# Designing a minibinder for ribosomal RNA large subunit methyltransferase H

A binder at this site had to cover exposed hydrophobic side chains on target helices while accommodating the charges and backbone groups around them. The target was ribosomal RNA large subunit methyltransferase H from the FCB group, possibly a single domain of it. Every structure and binding effect described here was computed, not measured.

Target sequence: MLLCVLQINLILVGKTTSLNIKAEMDQYMKRLSRYVSFSVHVISSTKKITDPEKQKSIESNAINKQIKKEDYVILLDERGQSFSSVDFAAYIEKLQMQSRKKVVFIIGGAFGVGTEIFQRADSIVALSKMTFSHQMVRLFFVEQLYRAYTIINQESYHHE

Starting binder (69 residues): MTELERQVKEAVAEADELLKEFPGLKNLMSFFLRIFGQGTYTEEEVDDLKQTAAFIKEKGEIDQARANQ

Predicted complex (target, then binder):
Amino acid sequence: MLLCVLQINLILVGKTTSLNIKAEMDQYMKRLSRYVSFSVHVISSTKKITDPEKQKSIESNAINKQIKKEDYVILLDERGQSFSSVDFAAYIEKLQMQSRKKVVFIIGGAFGVGTEIFQRADSIVALSKMTFSHQMVRLFFVEQLYRAYTIINQESYHHE
Amino acid sequence: MTELERQVKEAVAEADELLKEFPGLKNLMSFFLRIFGQGTYTEEEVDDLKQTAAFIKEKGEIDQARANQ
């Protein structure tokens, strides 16, 4: 029997519209498949709603429907905990050693996520203290997750 | 287009200097080689490159600080 495999799901709001970013993300996702079951779920971006708070609420409700009670939920938000590459790898490895079935990362839409997602999240993680475009955050995340797995598996991709 | 091309060259040069300090992050720049080979740039792509350089600086400094502990 194969070892118990952690599943990692990334929830995005809206399609990755840049073809170059999408192509690069796909390359990292292919590399990730050596280490972990990783999948992306895209929440449909509603047609433009003029009220940002209403759009945020609709998107947060859709995100919440994708999350099960037993999932470990990590919200990616600039206000969360920052990690070095080594510490992020240690954080991921700890989640795997805790025998979790599924970890769900959430990147919100343009207006962020509603309070219910902050309250549901088991952890809040910042890839950076800076604010990046939502498209670039997606690429940075997948690269950093791949980097974490190369560190966990003592591969030469990361070096200081 | 000439101005965008100049901005790209400046951003790449800045990233190259950062990668001398933080060589382990060089792969974050790899997909820009594909974009540059196409010879066509949008303002959004130039901004993406500048964001990538900023991310390399921040992550590189965090990683180096951790390694020095």
């Amino acid at each position: 029997m194969l070892l118990c495999v952690l599943q990692i799901n990334l929830i995005l709001v809206g399609k990755t519209t840049s073809l170059n970013i999408k192509a690069e993300m796909d390359q990292y996702m292919k590399r990730l498949s050596r280490y972990v079951s990783f999948s992306v779920h895209v929440i449909s971006s509603t047609k433009k709603i003029t009220d940002p708070e209403k759009q945020k609420s609709i998107e947060s409700n859709a995100i919440n429907k994708q999350i099960k009670k037993e999932d470990y939920v990590i919200l990616l938000d600039e206000r969360g905990q920052s990690f070095s590459s080594v510490d992020f790898a240690a954080y991921i490895e700890k989640l795997q050693m805790q025998s979790r079935k599924k970890v769900v990362f959430i990147i919100g839409g343009a207006f962020g996520v509603g309070t219910e997602i902050f309250q549901r999240a088991d952890s809040i993680v910042a890839l950076s203290k800076m604010t990046f475009s939502h498209q670039m955050v997606r690429l940075f995340f997948v690269e950093q997750l791949y980097r974490a797995y190369t560190i966990i598996n003592q591969e030469s991709y990361h070096h200081e | 287009m000439t101005e965008l091309e100049r901005q790209v060259k400046e951003a790449v040069a800045e990233a190259d200097e950062l990668l001398k300090e933080f060589p382990g992050l060089k792969n974050l720049m790899s997909f820009f080689l594909r974009i540059f080979g196409q010879g066509t740039y949008t303002e959004e792509e130039v901004d993406d490159l500048k964001q990538t350089a900023a991310f390399i600086k921040e992550k590189g400094e965090i990683d180096q600080a951790r390694a020095n502990q």

Each design made replacements in the reference, the best binder so far, and was compared with it.

## 1. Asn27Met and Asp63Glu

Variant Asn27Met/Asp63Glu showed a large predicted loss in affinity. Met27 packed against target Tyr28 and Tyr157 but lacked Asn27's backbone hydrogen bond to Tyr28. Glu63 kept the hydrogen bonds to target Ser85, and neither replacement could be blamed alone.

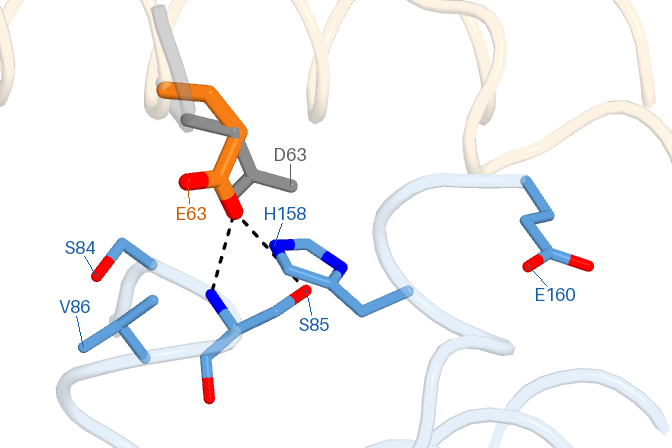
Asp63Glu near target Ser84 and Ser85, with the old side chain gray, the new one orange and target residues blue. Throughout, dashed lines are the polar contacts of just the one model drawn; the discussion ignores those that don't recur across predictions.

## 2. Lys59Gln

The Lys59Gln variant's engagement with the target likely faded. Like lysine, glutamine bonded to the backbone of target Phe83 and packed against Gln144. Binder Ser30 lost its hydrogen bond to target Glu24, but the local contacts offered no explanation.

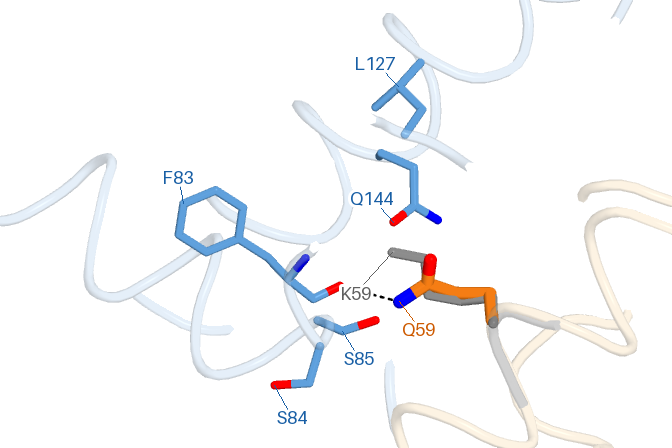
Lys59Gln beside target Phe83 and Gln144.

## 3. Phe55Leu and Lys59Arg

Phe55Leu with Lys59Arg greatly weakened predicted binding. In binder helix 3, Phe55 had touched target Ser128, Phe132, Phe140 and Gln144, whereas leucine reached only the phenylalanines. Arg59 added a hydrogen bond to target Gln144, which may have been poor compensation for an underfilled pocket.

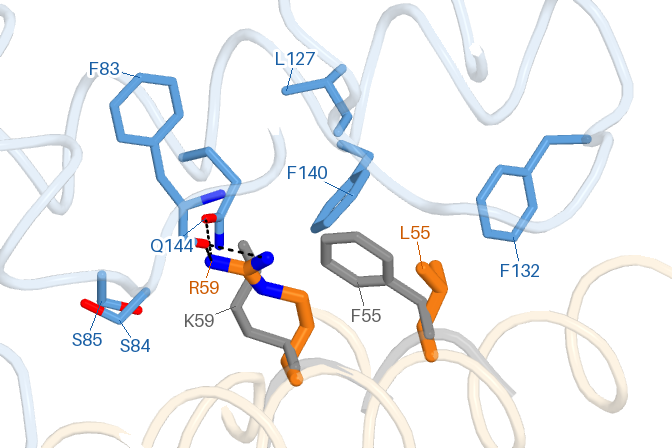
Phe55Leu and Lys59Arg among target Phe83, Phe132, Phe140 and Gln144.

## 4. Leu25His

Following Leu25His, modelled binding was enhanced. This loop leucine had only grazed target Arg147, whereas histidine packed against it and formed a hydrogen bond. Binder Leu28 and Phe32 also gained hydrophobic contacts, so the benefit may have been partly indirect. This design became the reference.

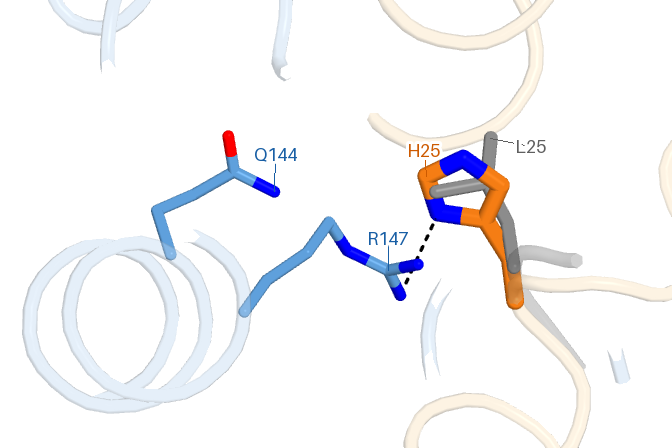
Leu25His near target Gln144 and Arg147.

## 5. Phe32Lys and Asp48Phe

Of the reference and the Phe32Lys/Asp48Phe variant, the reference was by far the better predicted binder. Phe32 had covered target Met136 and Leu139, and Asp48 had also touched Met136. The variant could not be placed reliably, so a penalty for putting lysine on hydrophobic surface remained conjecture.

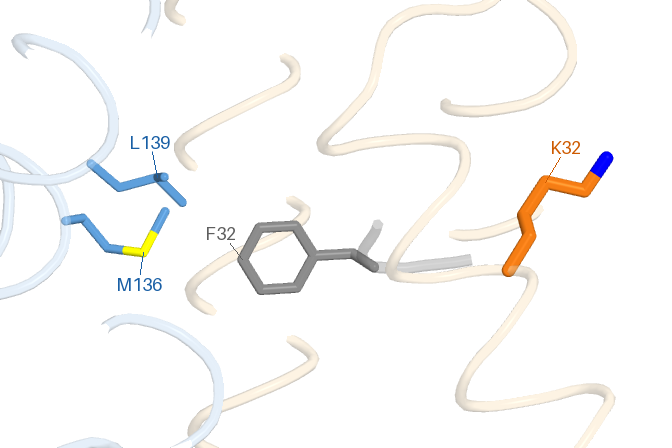
Phe32Lys near target Met136 and Leu139, laid onto the reference pose.

## 6. Leu28Ala and Phe55Leu

Variant Leu28Ala/Phe55Leu suffered a steep drop in computed affinity. Leu28, in helix 2, had rested on target Leu139, Phe140 and Glu143, and Phe55 had shared Phe140. No dependable pose emerged, plausibly because both replacements removed hydrophobic bulk from the same patch.

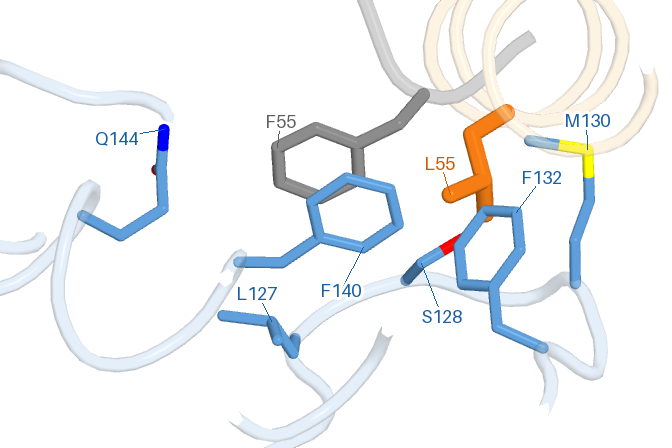
Phe55Leu near target Phe132 and Phe140, laid onto the reference pose.

## 7. Phe32Gly and Glu58Asp

The Phe32Gly/Glu58Asp variant's engagement with the target likely fell sharply, and its pose was uncertain. Glycine removed the ring covering target Met136 and Leu139, and tends to destabilize helices. Aspartate may have been too short for Glu58's hydrogen bonds to target Ser128 and the Lys129 backbone.

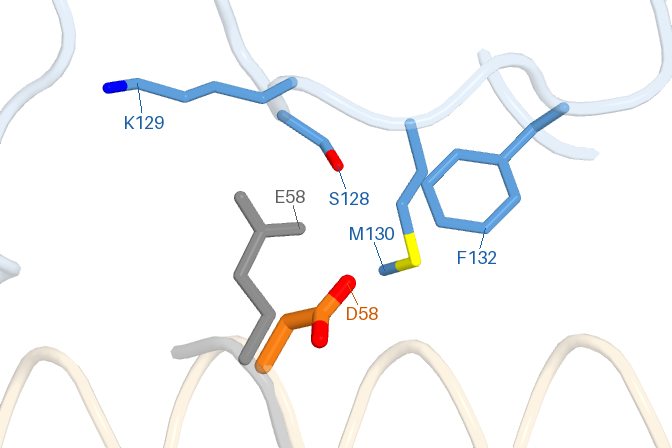
Glu58Asp near target Ser128 and Lys129, laid onto the reference pose.

## 8. Glu58Val

Glu58Val alone severely weakened predicted binding and left no trustworthy pose. Glutamate had hydrogen-bonded to the target loop at Ser128 and Lys129 while packing against Met130. Valine's short, nonpolar side chain cannot form such bonds, suggesting that the loop needed a long acceptor.

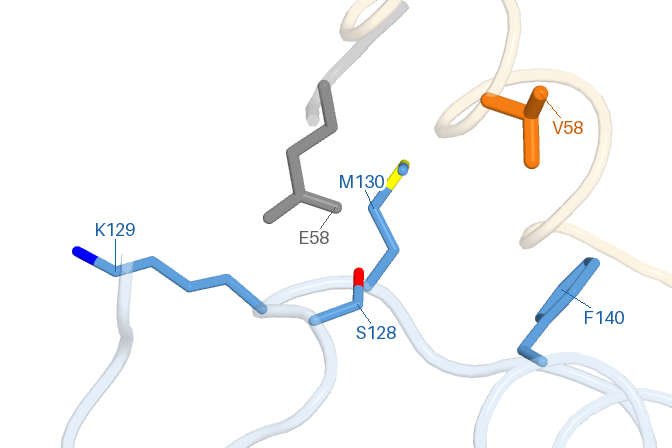
Glu58Val near target Ser128, Lys129 and Met130, laid onto the reference pose.

## 9. Gly24Ala and Phe55Leu

Following Gly24Ala and Phe55Leu, modelled binding was greatly reduced, with no convincing placement. Gly24 had bonded to target Arg147 through its backbone, which alanine also offers. Suspicion fell more on Phe55Leu, now common to three large losses, although never tested alone.

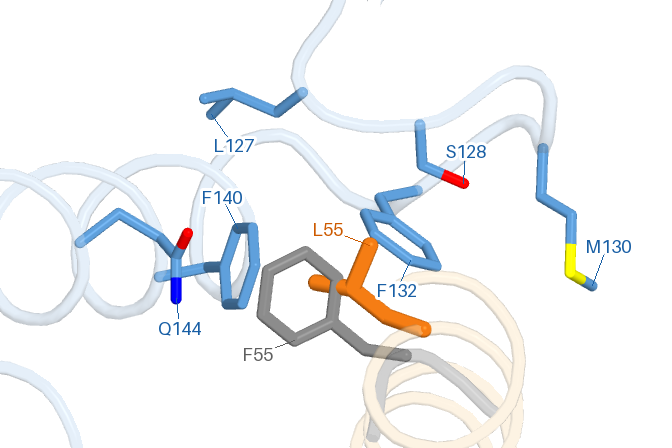
Phe55Leu among target Leu127, Phe132, Phe140 and Gln144.

## 10. Lys59Tyr and Arg66Tyr

Between the reference and the Lys59Tyr/Arg66Tyr variant, the predictions preferred the reference. Tyr59 kept lysine's hydrogen bond to the target Leu127 backbone but lost the one to Phe83. Tyr66 gave up arginine's salt bridge to target Asp87. The added ring packing apparently did not repay these polar losses.

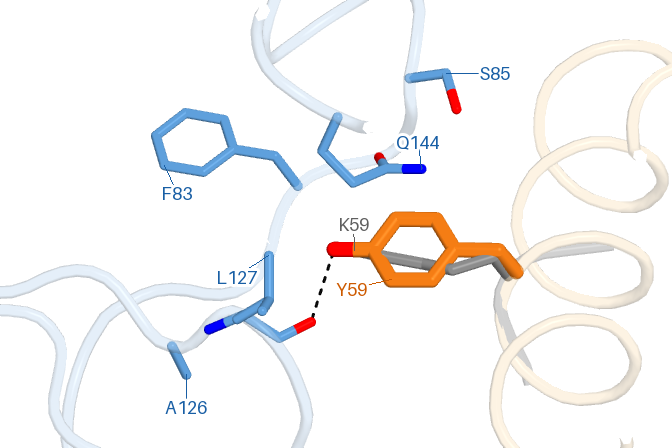
Lys59Tyr near target Phe83, Leu127 and Gln144.

## 11. Glu58Lys and Asp63Glu

Variant Glu58Lys/Asp63Glu had much lower predicted affinity. Lys58 scarcely reached target Ser128 and Met130 and lost both of glutamate's hydrogen bonds, consistent with the need for an acceptor. Glu63 still bonded to target Ser85, but had also appeared in design 1 and could have contributed.

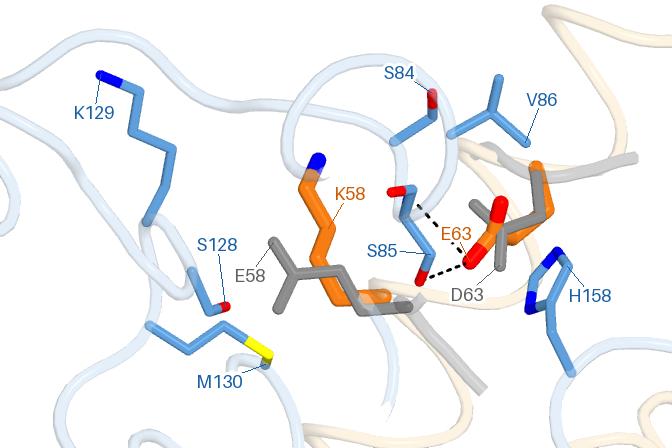
Glu58Lys and Asp63Glu near target Ser85, Ser128 and Met130.

## 12. Lys26Arg and Phe55Trp

The Lys26Arg/Phe55Trp variant's engagement with the target likely intensified. Arg26 kept lysine's packing on target Glu160 and added a hydrogen bond to its backbone. Trp55 met the same target residues as phenylalanine, perhaps filling the pocket more completely. Their contributions were not separated, and both entered the new reference.

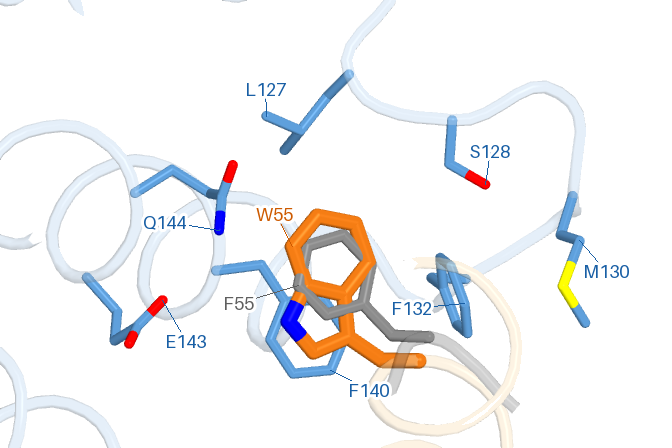
Phe55Trp among target Leu127, Ser128, Phe132, Phe140 and Gln144.

## 13. Arg26Asp and Asp48Met

Arg26Asp with Asp48Met weakened computed binding. Asp26 lost steady contact with the target, possibly repelled by Glu160, and binder His25 lost its hydrogen bond to target Arg147. Met48 added target Ile21 to the existing Met136 contact, but any benefit was outweighed.

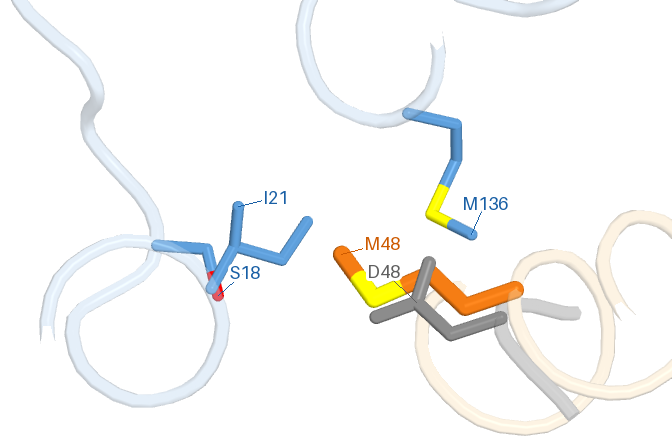
Asp48Met near target Ile21 and Met136.

## 14. Thr52Val

Following Thr52Val, predicted binding was essentially unaltered. Threonine had only brushed target Met136 and Phe140, and the similarly shaped, nonpolar valine packed against both. The closer contact brought no clear advantage, so the reference kept threonine.

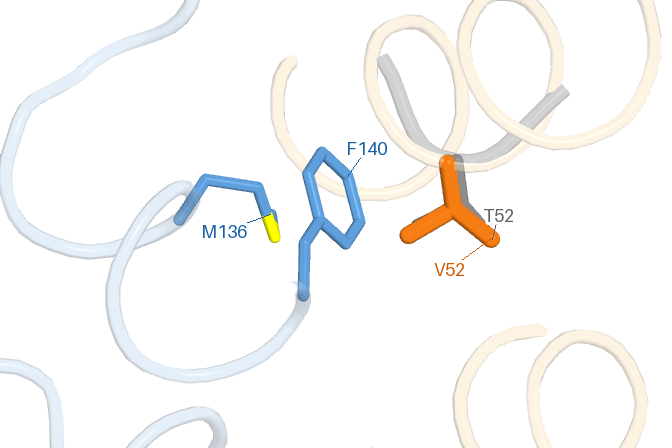
Thr52Val beside target Met136 and Phe140.

## 15. Phe31Leu and Asp63Asn

Of the reference and the Phe31Leu/Asp63Asn variant, the reference was expected to bind far better. Leu31 stayed on target Glu24 but left Asn20 for Tyr28 and Leu139. Asn63 retained the hydrogen bonds to target Ser85 while losing its charge and the contact with His158. Either change could have been responsible.

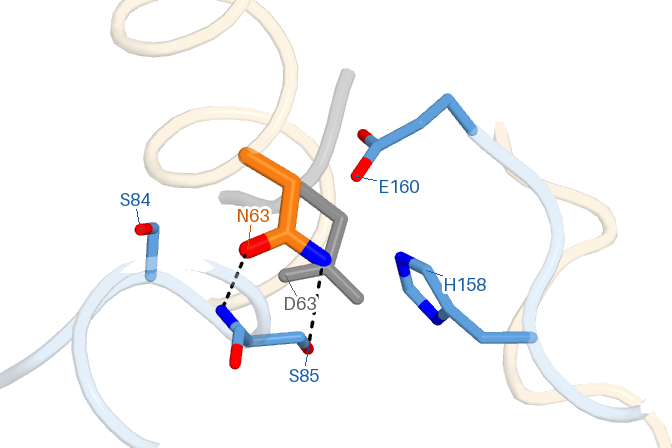
Asp63Asn near target Ser84, Ser85 and His158.

## 16. Phe31Tyr and Ile35Lys

Variant Phe31Tyr/Ile35Lys showed a predicted loss in affinity. Both helix 2 residues kept their packing and gained hydrogen bonds to target Asn20, with Tyr31 reaching its backbone. These contacts did not explain the loss, although stripping water from new polar groups can cost more than their bonds return.

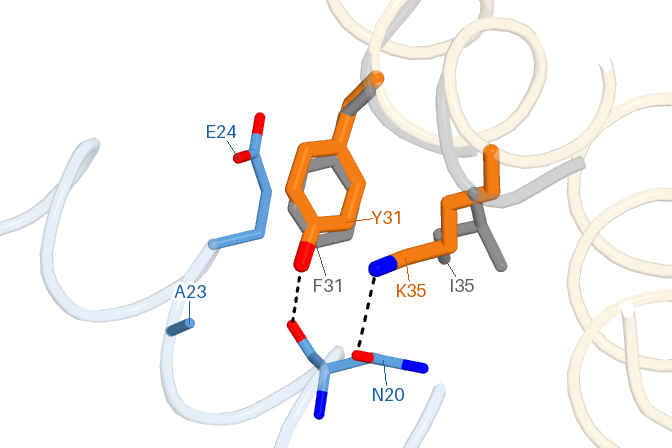
Phe31Tyr and Ile35Lys near target Asn20 and Glu24.

## 17. Gln51Ile and Ala54Phe

The Gln51Ile/Ala54Phe variant's engagement with the target likely declined. Ile51 gained contact with target Phe140 but forfeited glutamine's hydrogen bond to the Ser133 backbone. Phe54 packed on target Met130 and Phe132, which alanine had hardly touched, while binder Glu58 lost contact with Met130. The missing bond or crowding may have been the cause.

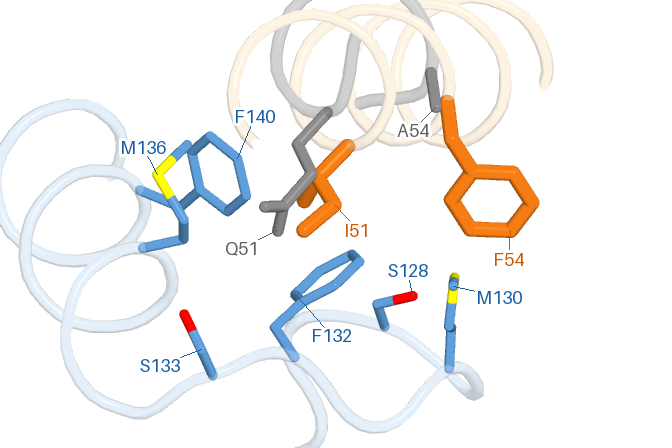
Gln51Ile and Ala54Phe near target Met130, Phe132, Ser133 and Phe140.

## 18. Gly24Ala and His25Gln

Gly24Ala with His25Gln improved predicted binding. Ala24 kept the backbone bond to target Arg147 and added packing against His158. Gln25 gave up histidine's hydrogen bond to Arg147, which was therefore dispensable here. Binder Phe31 gained contacts with target Ile21 and Met136 as Leu28 and Phe32 lost some, suggesting that helix 2 had resettled. Both replacements were carried forward.

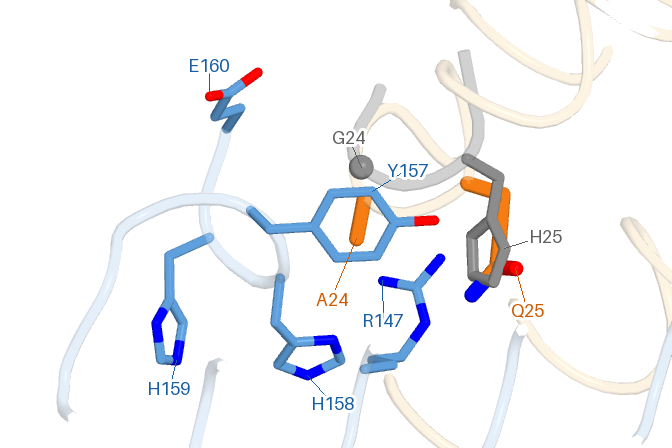
Gly24Ala and His25Gln near target Arg147 and His158.

## What the target wanted

Design 18 was the best overall, with a confidently modelled interface and far stronger predicted binding than the start. Its net replacements were Gly24Ala, Leu25Gln, Lys26Arg and Phe55Trp.

Final binder: MTELERQVKEAVAEADELLKEFPAQRNLMSFFLRIFGQGTYTEEEVDDLKQTAAWIKEKGEIDQARANQ

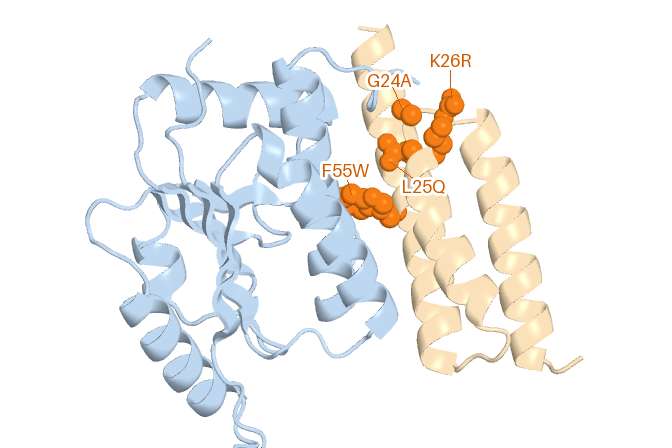
The final complex, with the target pale blue, the binder pale orange and side chains differing from the start as orange spheres.

The predictions favored a large aromatic at binder position 55 against target Phe132 and Phe140, with Phe31 retained in helix 2. Around this core they favored side chains that bonded to the target backbone: Arg26 to Glu160, Gln51 to Ser133, Glu58 to Lys129, Lys59 to Phe83 and Asp63 to Ser85. Binder Arg66 supplied a salt bridge to target Asp87. The binder loop did best with Ala24 and a polar residue at 25, while position 52 accepted threonine or valine.

The clearest replacements to avoid were Glu58Val and Lys59Gln, each unfavorable alone. Evidence from paired replacements also argued against shrinking binder residues 28, 31, 32 or 55, altering Asp63, or placing an acid at 26. Trading established polar bonds for extra hydrophobic contact did not improve predicted binding at positions 51, 59 or 66.